# Antibody Fv substitutions against a RelE/ParE family toxin

The target is a type II toxin-antitoxin system RelE/ParE family toxin from Frigoriflavimonas asaccharolytica.

Target sequence: MVGKITFTSRFIQQLDYLQQALYQEKYFSSIENVDVYIDKIYDYIEENIEKPTVRKNNQAKFKKHGKKYLKYKANQRTTWYIFFDDKDGKFLVNYIINNHSHTFSELL

Starting Fv, numbered sequentially along each chain: VH: QVQLVETGGGLVQPGGSLRLSCEASEINFSDDYMTWVRQAPGKGLEWVSLILPDGKTYLSDSLKGRFTVSRDNSKNTMNLEMNSLRAGDTAVYYCARESYDGDIPMDVWGQGTTVTVSS VL: AIQLTQSPSSLSASVGDRVTITCQATHDVLDILNWYQQKPGKAPKLLIYDADILHTGVPSRFSGSGFGTTFTFTISSLQPEDIATYFCHQPYMFRDIFGPGTKVEIK

Co-folded model of the target and the binder:
């Protein structure tokens, strides 16, 4: 399974931006905790992207980001939505948003 | 099994103060988000406050300056300090927890404690 | 700030009827919308979370759907014990928003 997943430059840039925002806001007590937070997002994708419970993306405004998505609950109030496509057992991860990014940017 | 119990409700005059407590038994809420929700007689549910495991608090805008929420994770308790009480604060007050393990919204609620503000 | 509305505000139906309640949000909340049941004199009880996930122990006659701003809650075959007020709920930022509730009665 590992090595079947490709992350687009857009997706990587989004997580790099999140990482920098978390460092700048000093959201965590240490820089290592920010890196762990970001690593958990990647780990979740690797552990879950092949599961049959992934969701079809039927939403017009997100359709360009992939036909499927994963939900990652980072905590009780923050859920990340990770959009991807798959073909022939390979996965292309395109885009990430959280449940706050439609009204506010939230660093949780 | 009931896991949360609210205490401290009662009859109080306008302008008075009251302290509510929420105590967990048979569950540990030290990692959970904890919430106060109130319901006036015959009315809907109204959010009062949220308190995070580290003690960071959020209150309804209309209650800021009058109510304070706190928690003691070593005792599995959460408290609501209510000051300058008004007739509009008359309600059943519920505590609820948001599950850390399942990231499930408020899935455990207490039975509620009644606060009556009247002259 | 985000607001939730519900329709209808009340309804009366026969045992066995299909009951549908709608919740409308002023902002796109993706699928982060929950449904609670409150029987008279009781604390609220979680039925459905994240639009369509049935909480453990909730009968399969309850279901939900929706994404974005419009959400639907359905009881496929109304039972006498389903007499209650039903609330939609959204954890918005660091606070909770409740719909005004829909009172369900048996005629």
């Amino acid at each position: 399974m590992v090595g079947k997943i490709t992350f687009t430059s857009r997706f990587i840039q989004q997580l790099d931006y999140l990482q920098q925002a978390l460092y700048q806001e000093k959201y965590f007590s240490s820089i290592e905790n920010v890196d762990v937070y970001i690593d958990k997002i990647y780990d979740y994708i690797e552990e879950n992207i092949e599961k049959p419970t992934v969701r079809k993306n039927n939403q017009a405004k997100f359709k360009k980001h992939g036909k499927k998505y994963l939900k990652y609950k980072a905590n009780q109030r923050t859920t990340w939505y990770i959009f991807f496509d798959d073909k022939d057992g390979k996965f292309l991860v395109n885009y990430i948003i959280n449940n706050h990014s439609h009204t506010f940017s939230e660093l949780l | 099994q009931v896991q949360l119990v609210e205490t401290g409700g009662g009859l109080v005059q306008p302008g008075g103060s009251l302290r509510l407590s929420c105590e967990a038994s048979e569950i540990n809420f030290s990692d959970d988000y904890m919430t106060w929700v109130r319901q006036a007689p015959g009315k809907g549910l109204e959010w009062v406050s949220l308190i995070l495991p580290d003690g960071k608090t959020y209150l309804s805008d209309s209650l800021k300056g009058r109510f304070t929420v706190s928690r003691d994770n070593s005792k599995n308790t959460m408290n609501l300090e209510m000051n300058s009480l008004r007739a509009g604060d008359t309600a059943v007050y519920y505590c609820a927890r948001e599950s850390y393990d399942g990231d499930i919204p408020m899935d455990v609620w207490g039975q509620g404690t009644t606060v009556t503000v009247s002259s | 700030a985000i607001q939730l509305t519900q329709s209808p505000s009340s309804l009366s139906a026969s045992v066995g009827d299909r009951v549908t309640i709608t919740c409308q949000a002023t902002h796109d909340v993706l699928d982060i919308l929950n449904w609670y049941q409150q029987k008279p004199g009781k604390a609220p009880k979680l039925l459905i979370y994240d639009a369509d996930i049935l909480h453990t122990g909730v009968p399969s006659r309850f279901s939900g759907s929706g994404f974005g701003t419009t959400f639907t809650f359905t009881i496929s075959s109304l039972q006498p014990e389903d007499i209650a007020t039903y609330f939609c709920h959204q954890p918005y930022m660091f606070r909770d928003i409740f719909g005004p509730g829909t009172k369900v009665e048996i005629k």

The structures and binding effects described here are computed estimates from structure prediction, not experimental measurements.

## CDR-L1 and the surrounding loops

The first candidate, VL D31N in CDR-L1, is predicted to bind far more weakly than the starting design, its parent. In the parent, VL D31 forms salt bridges with target R55 and K71, and both hydrogen-bonds to and packs against target Y81. The variant cannot be docked reliably. Asparagine keeps the shape but removes the charge, suggesting that this basic patch needs an acidic partner.

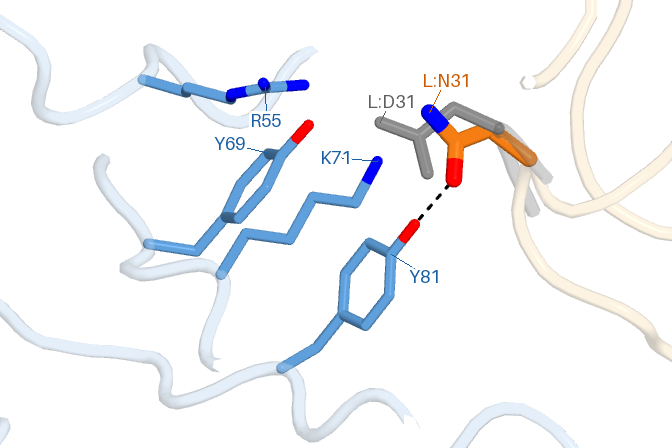
VL D31N near target R55, Y69, K71 and Y81, with the old side chain gray, the new one orange and target residues blue. Dashes in these pictures mark polar contacts in a single prediction; only those that persist from model to model count as bonds in the text.

Combining VH Y33E in CDR-H1 with VL D31S also sharply decreases predicted affinity. Glutamate replaces a ring that rests against target Q76 and R77, while serine again removes the VL 31 charge. No dependable complex emerges, and the two effects cannot be separated.

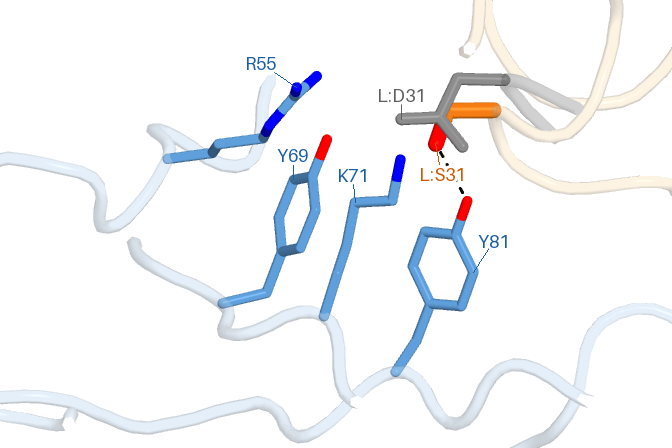
VL D31S with target R55, Y69, K71 and Y81.

VL D96N in CDR-L3 leaves predicted affinity essentially unchanged. Its salt bridge to target R77 becomes a hydrogen bond, and VH E98 gains a backbone hydrogen bond to target Q76. This charge may be dispensable because VH E98 also pairs with that arginine. The parent is retained.

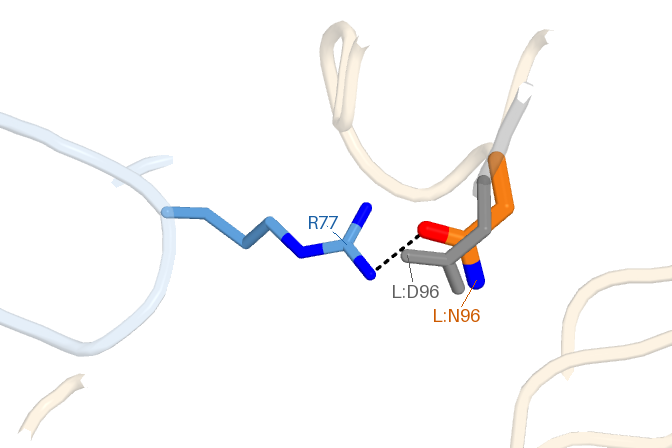
VL D96N beside target R77.

A candidate with VL I32S in CDR-L1 and VL M93L in CDR-L3 is predicted to bind more weakly. The original isoleucine lies against target Y81 and N99, and the methionine against target E106. Small, polar serine plausibly sacrifices packing, but the variant's placement is uncertain and neither substitution is isolated.

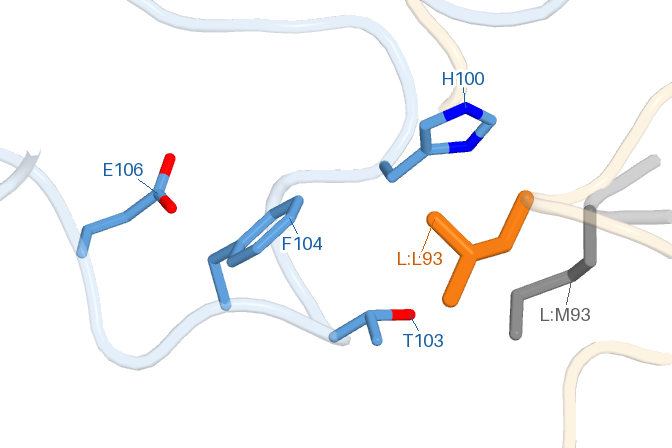
VL M93L with target H100, T103, F104 and E106.

With VL L30V and VL F94Y, predicted affinity holds steady. VL L30 touches target F62, Y81, I97, N99 and H102, whereas the shorter valine reaches only Y81, which VL I32 no longer contacts. VL 94 shifts from target L108 to R77, and VL H27 and Y92 engage target H102, perhaps compensating. Neither substitution is kept.

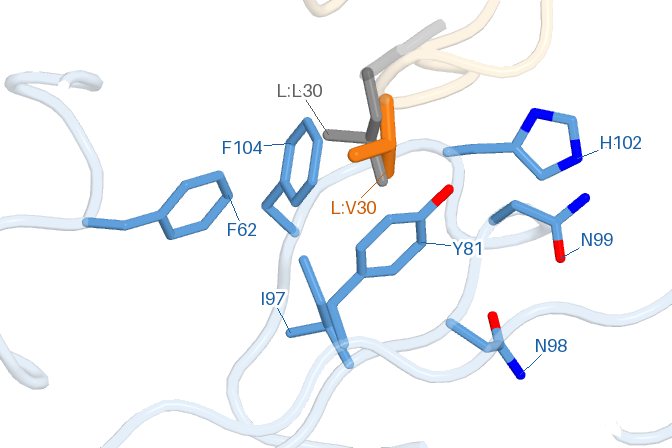
VL L30V among target F62, Y81, I97, N98, N99, H102 and F104.

## CDR-L2 and the CDR-L1 packing surface

Predicted affinity decreases with VL D52W in CDR-L2. A bulky, neutral ring replaces the aspartate that pairs with target R55, and the binding geometry becomes uncertain. Either the lost salt bridge or the added bulk could be responsible.

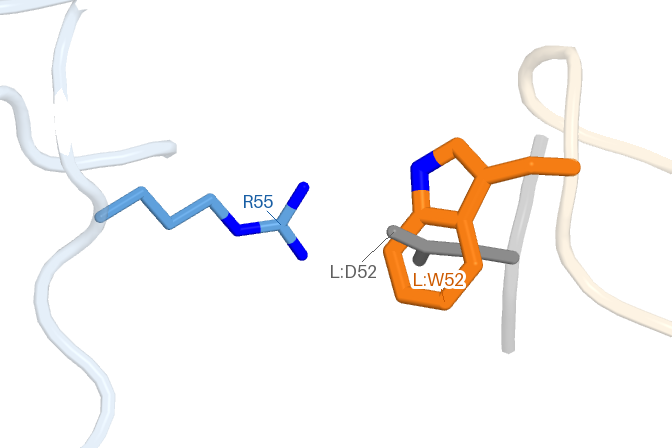
VL D52W beside target R55.

The VL L30F candidate is predicted to bind more tightly and becomes the parent. Phenylalanine retains the contacts with target F62, Y81, I97 and N99 but loses H102, while VL I32 loses target Y81. No new partner explains the gain, although a broad ring may fit this partly aromatic surface better.

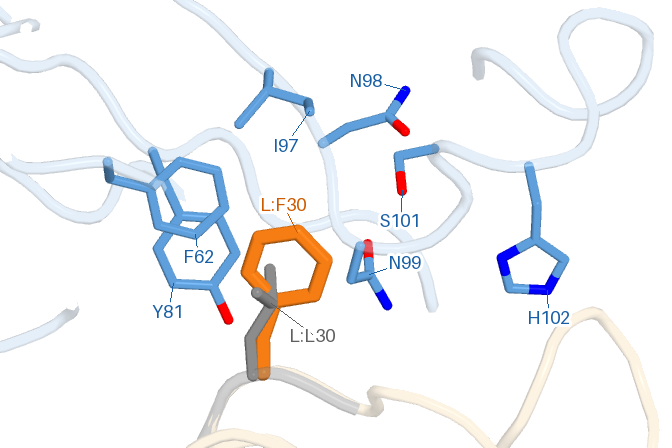
VL L30F among target F62, Y81, I97, N98, N99, S101 and H102.

VL F30Y is predicted to bind about as tightly as this new parent. Tyrosine still lies against target F62, Y81 and N99, but not I97. The hydroxyl offers no apparent benefit, and phenylalanine stays.

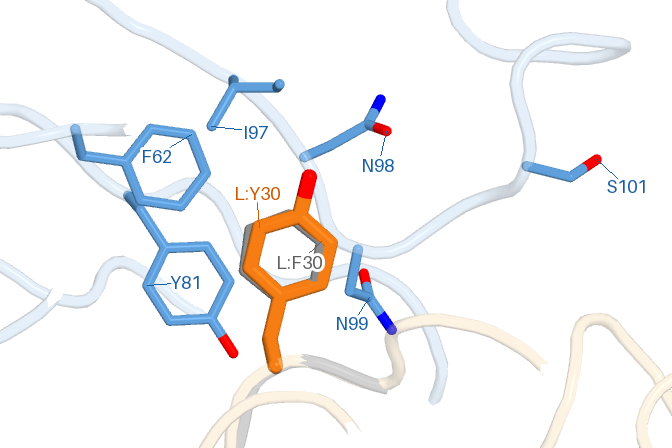
VL F30Y among target F62, Y81, I97, N98, N99 and S101.

## The VH loops and their VL neighbors

Together, VH Y33F, VH Y100L and VL D31L greatly decrease predicted affinity, leaving no trustworthy complex. VH 33 keeps the ring that meets target Q76 and R77 in the parent, and VH Y100 in CDR-H3 only grazes target Q76. The likeliest cause is leucine at VL 31, which cannot pair with target R55 and K71, consistent with VL D31N alone.

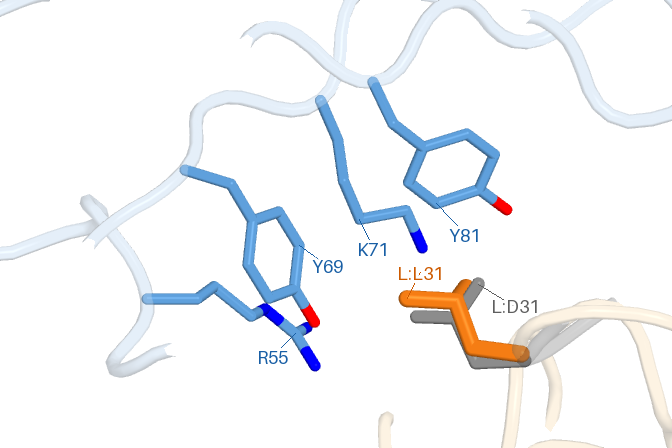
VL D31L, overlaid on the parent's pose, with target R55, Y69, K71 and Y81.

The combination of VH D103G in CDR-H3, VL F30L and VL M93L has little effect on predicted affinity and is not adopted. Glycine gives up the aspartate's packing and backbone hydrogen bond with target K73, remaining only marginally in contact. Both leucines preserve their predecessors' contacts, including those of VL 93 with target R77 and H100. The contacts do not explain why reversing VL L30F carries no net cost here.

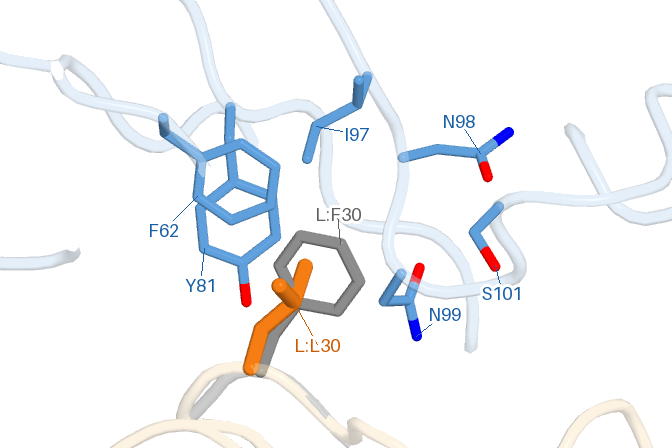
VL F30L among target F62, Y81, I97, N98, N99 and S101.

A candidate carrying VL F30L, VL I32D and VL M93L is predicted to bind much more weakly, and its orientation is unresolved. Both leucines are tolerated in the preceding candidate, which points toward VL I32D. The parent's isoleucine rests against target T79 and N99, where burying a charge is probably costly.

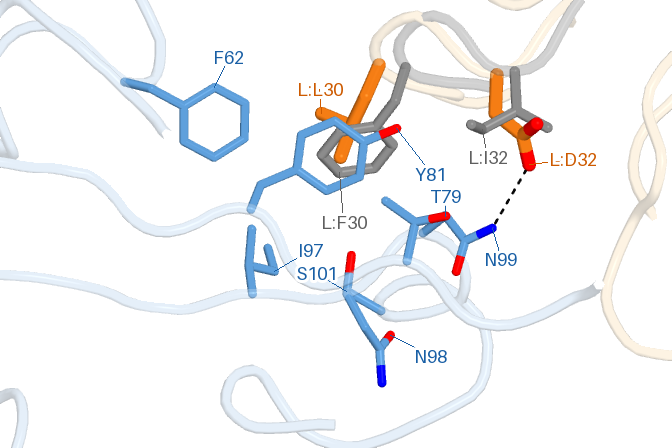
VL F30L and I32D with target F62, T79, Y81, I97, N98, N99 and S101.

Pairing VH Y33G with VL I53F in CDR-L2 decreases predicted affinity. Glycine trades ring packing against target Q76 and R77 for a backbone hydrogen bond to Q76. Phenylalanine turns a glancing contact with target R55 into packing, while VL M93 loses its backbone hydrogen bond to target R77. Loss of the VH ring may outweigh the gains, though it is not tested alone.

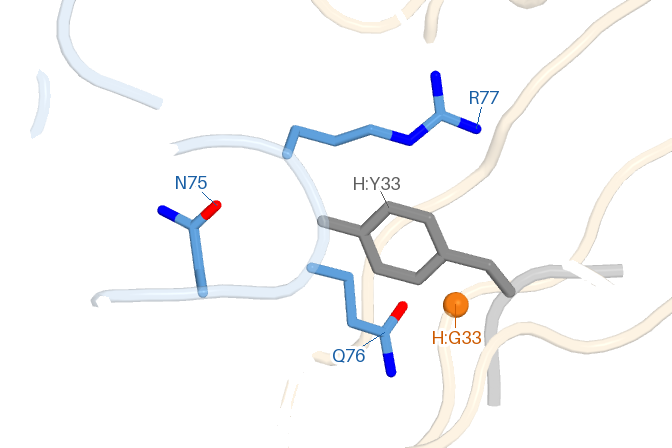
VH Y33G with target N75, Q76 and R77.

## Charged contacts

VH E98H in CDR-H3, framework substitution VL Y49R and VL D50N in CDR-L2 together yield far lower predicted affinity. In the parent, VH E98 forms a salt bridge with target R77, and VL D50 with target K71 and K73. The candidate removes both acids and adds a positive charge where VL Y49 brushes target K73. It has no credible docked structure, plausibly because charge complementarity is lost.

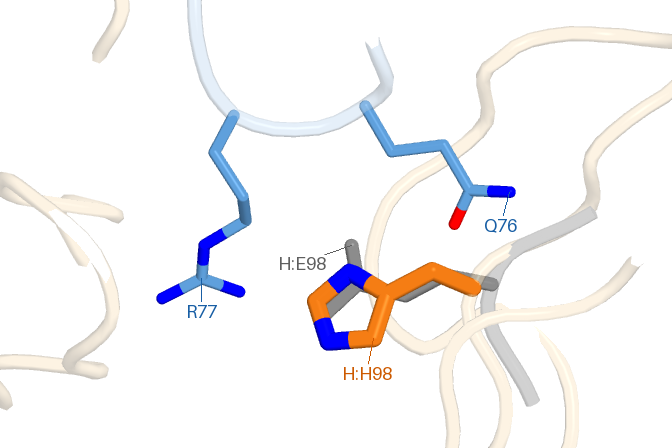
VH E98H with target Q76 and R77.

VL D31G alone is predicted to bind far more weakly, again without a reliable complex. Glycine has no side chain to reach target R55, K71 or Y81. Every replacement tried here removes the carboxylate, so its loss is the simplest shared explanation.

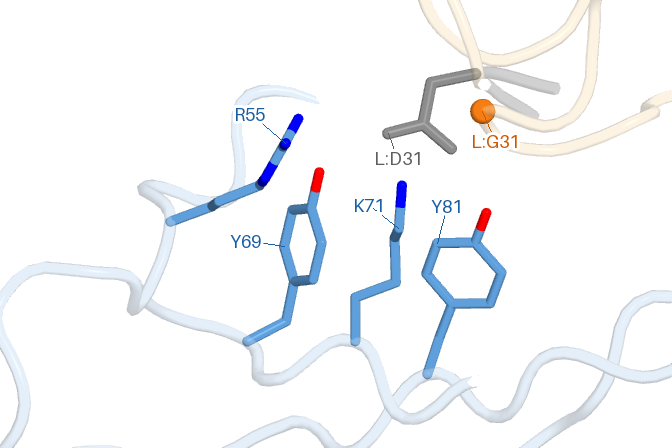
VL D31G with target R55, Y69, K71 and Y81.

## CDR-L3 and CDR-H3

Predicted affinity is about the same with VL M93H. Methionine packs against target H100 and makes a backbone hydrogen bond to target R77; histidine instead packs against and hydrogen-bonds to target H100 and E106. VH D31 also gains a backbone hydrogen bond to target Q76. These polar contacts may only offset the cost of shedding water, and the parent is unchanged.

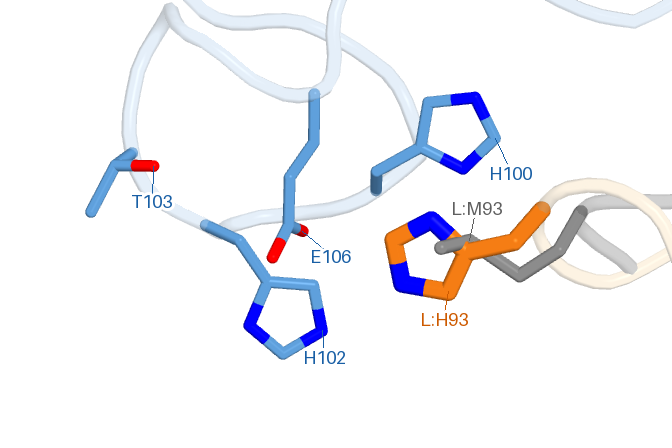
VL M93H with target H100, H102, T103 and E106.

VL Y92G with VL R95V increases predicted affinity, and both are carried forward. The tyrosine only skims target R77, H100 and H102, whereas glycine makes a backbone hydrogen bond to R77. VL 93 and 95 lose their backbone bonds to that residue, and valine has no persistent target contact. VL F30 additionally reaches target N98. Glycine may let the loop settle differently, or removing arginine may ease repulsion from the basic target surface.

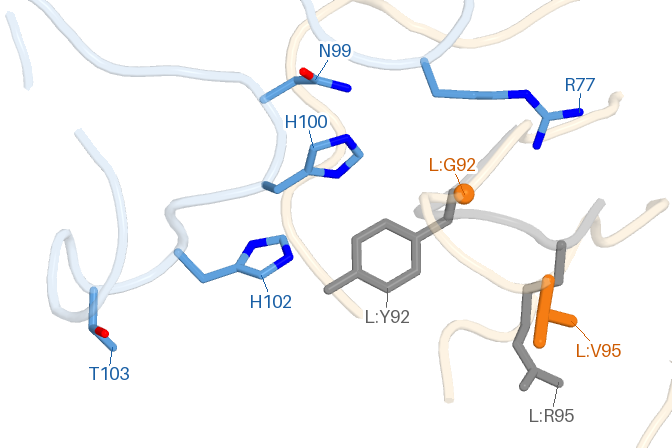
VL Y92G and R95V with target R77, N99, H100, H102 and T103.

The candidate adding VH D103P, VL M93L and VL F94Y is predicted to bind more tightly still, and all three are kept. Proline extends the aspartate's packing against target K73 to Q76 and may stiffen CDR-H3. Leucine maintains contact with target H100, while neither ring at VL 94 consistently touches the target. Backbone hydrogen bonds to target Q76 are lost from VH E98 and S99 and gained by VH D31. Proline is a plausible contributor, but no candidate isolates it.

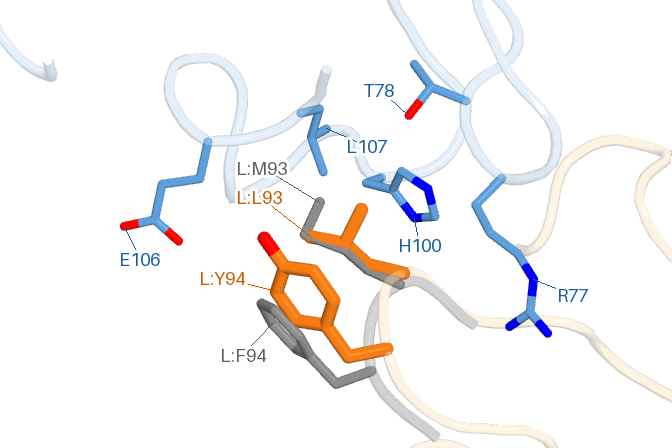
VL M93L and F94Y with target R77, T78, H100, E106 and L107.

## The resulting interface

The best design carries VH D103P and VL L30F, Y92G, M93L, F94Y and R95V. It is predicted to bind far more tightly than the starting Fv, with moderate confidence in the modelled interface.

Final sequence: VH: QVQLVETGGGLVQPGGSLRLSCEASEINFSDDYMTWVRQAPGKGLEWVSLILPDGKTYLSDSLKGRFTVSRDNSKNTMNLEMNSLRAGDTAVYYCARESYDGPIPMDVWGQGTTVTVSS VL: AIQLTQSPSSLSASVGDRVTITCQATHDVFDILNWYQQKPGKAPKLLIYDADILHTGVPSRFSGSGFGTTFTFTISSLQPEDIATYFCHQPGLYVDIFGPGTKVEIK

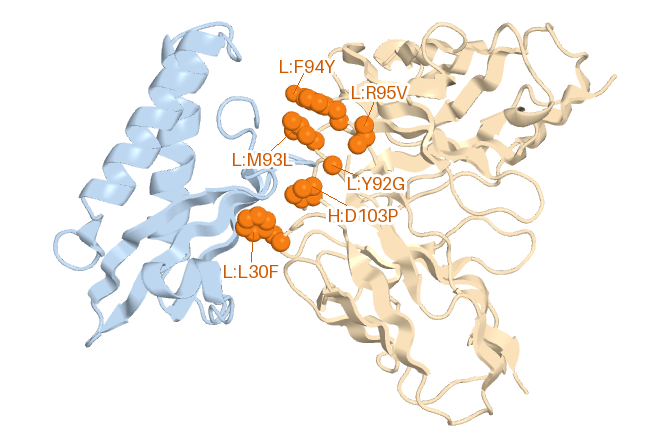
The final complex, with the target pale blue, the Fv pale orange and side chains that differ from the start as orange spheres.

The predictions favor acidic side chains facing target R55, K71 and K73. Aspartate at VL 31 has the strongest support, followed by VL 52; the evidence for VL D50, and for VH E98 opposite target R77, comes from a combined substitution. VL D96 tolerates a neutral amide, and the pairing of VL D28 with target K61 is untested.

Packing is best served by phenylalanine or tyrosine at VL 30 against target F62 and Y81, isoleucine at VL 32 against target T79 and N99, and probably a ring at VH 33 against target Q76 and R77. VL G92 with V95, and VH P103 with VL L93 and Y94, are favored as groups, although VL 93 accepts varied side chains. The predictions argue against neutralizing VL D31, placing a bulky neutral residue at VL 52, making VL 32 polar or charged, or replacing acids while adding positive charge opposite the target's basic patch.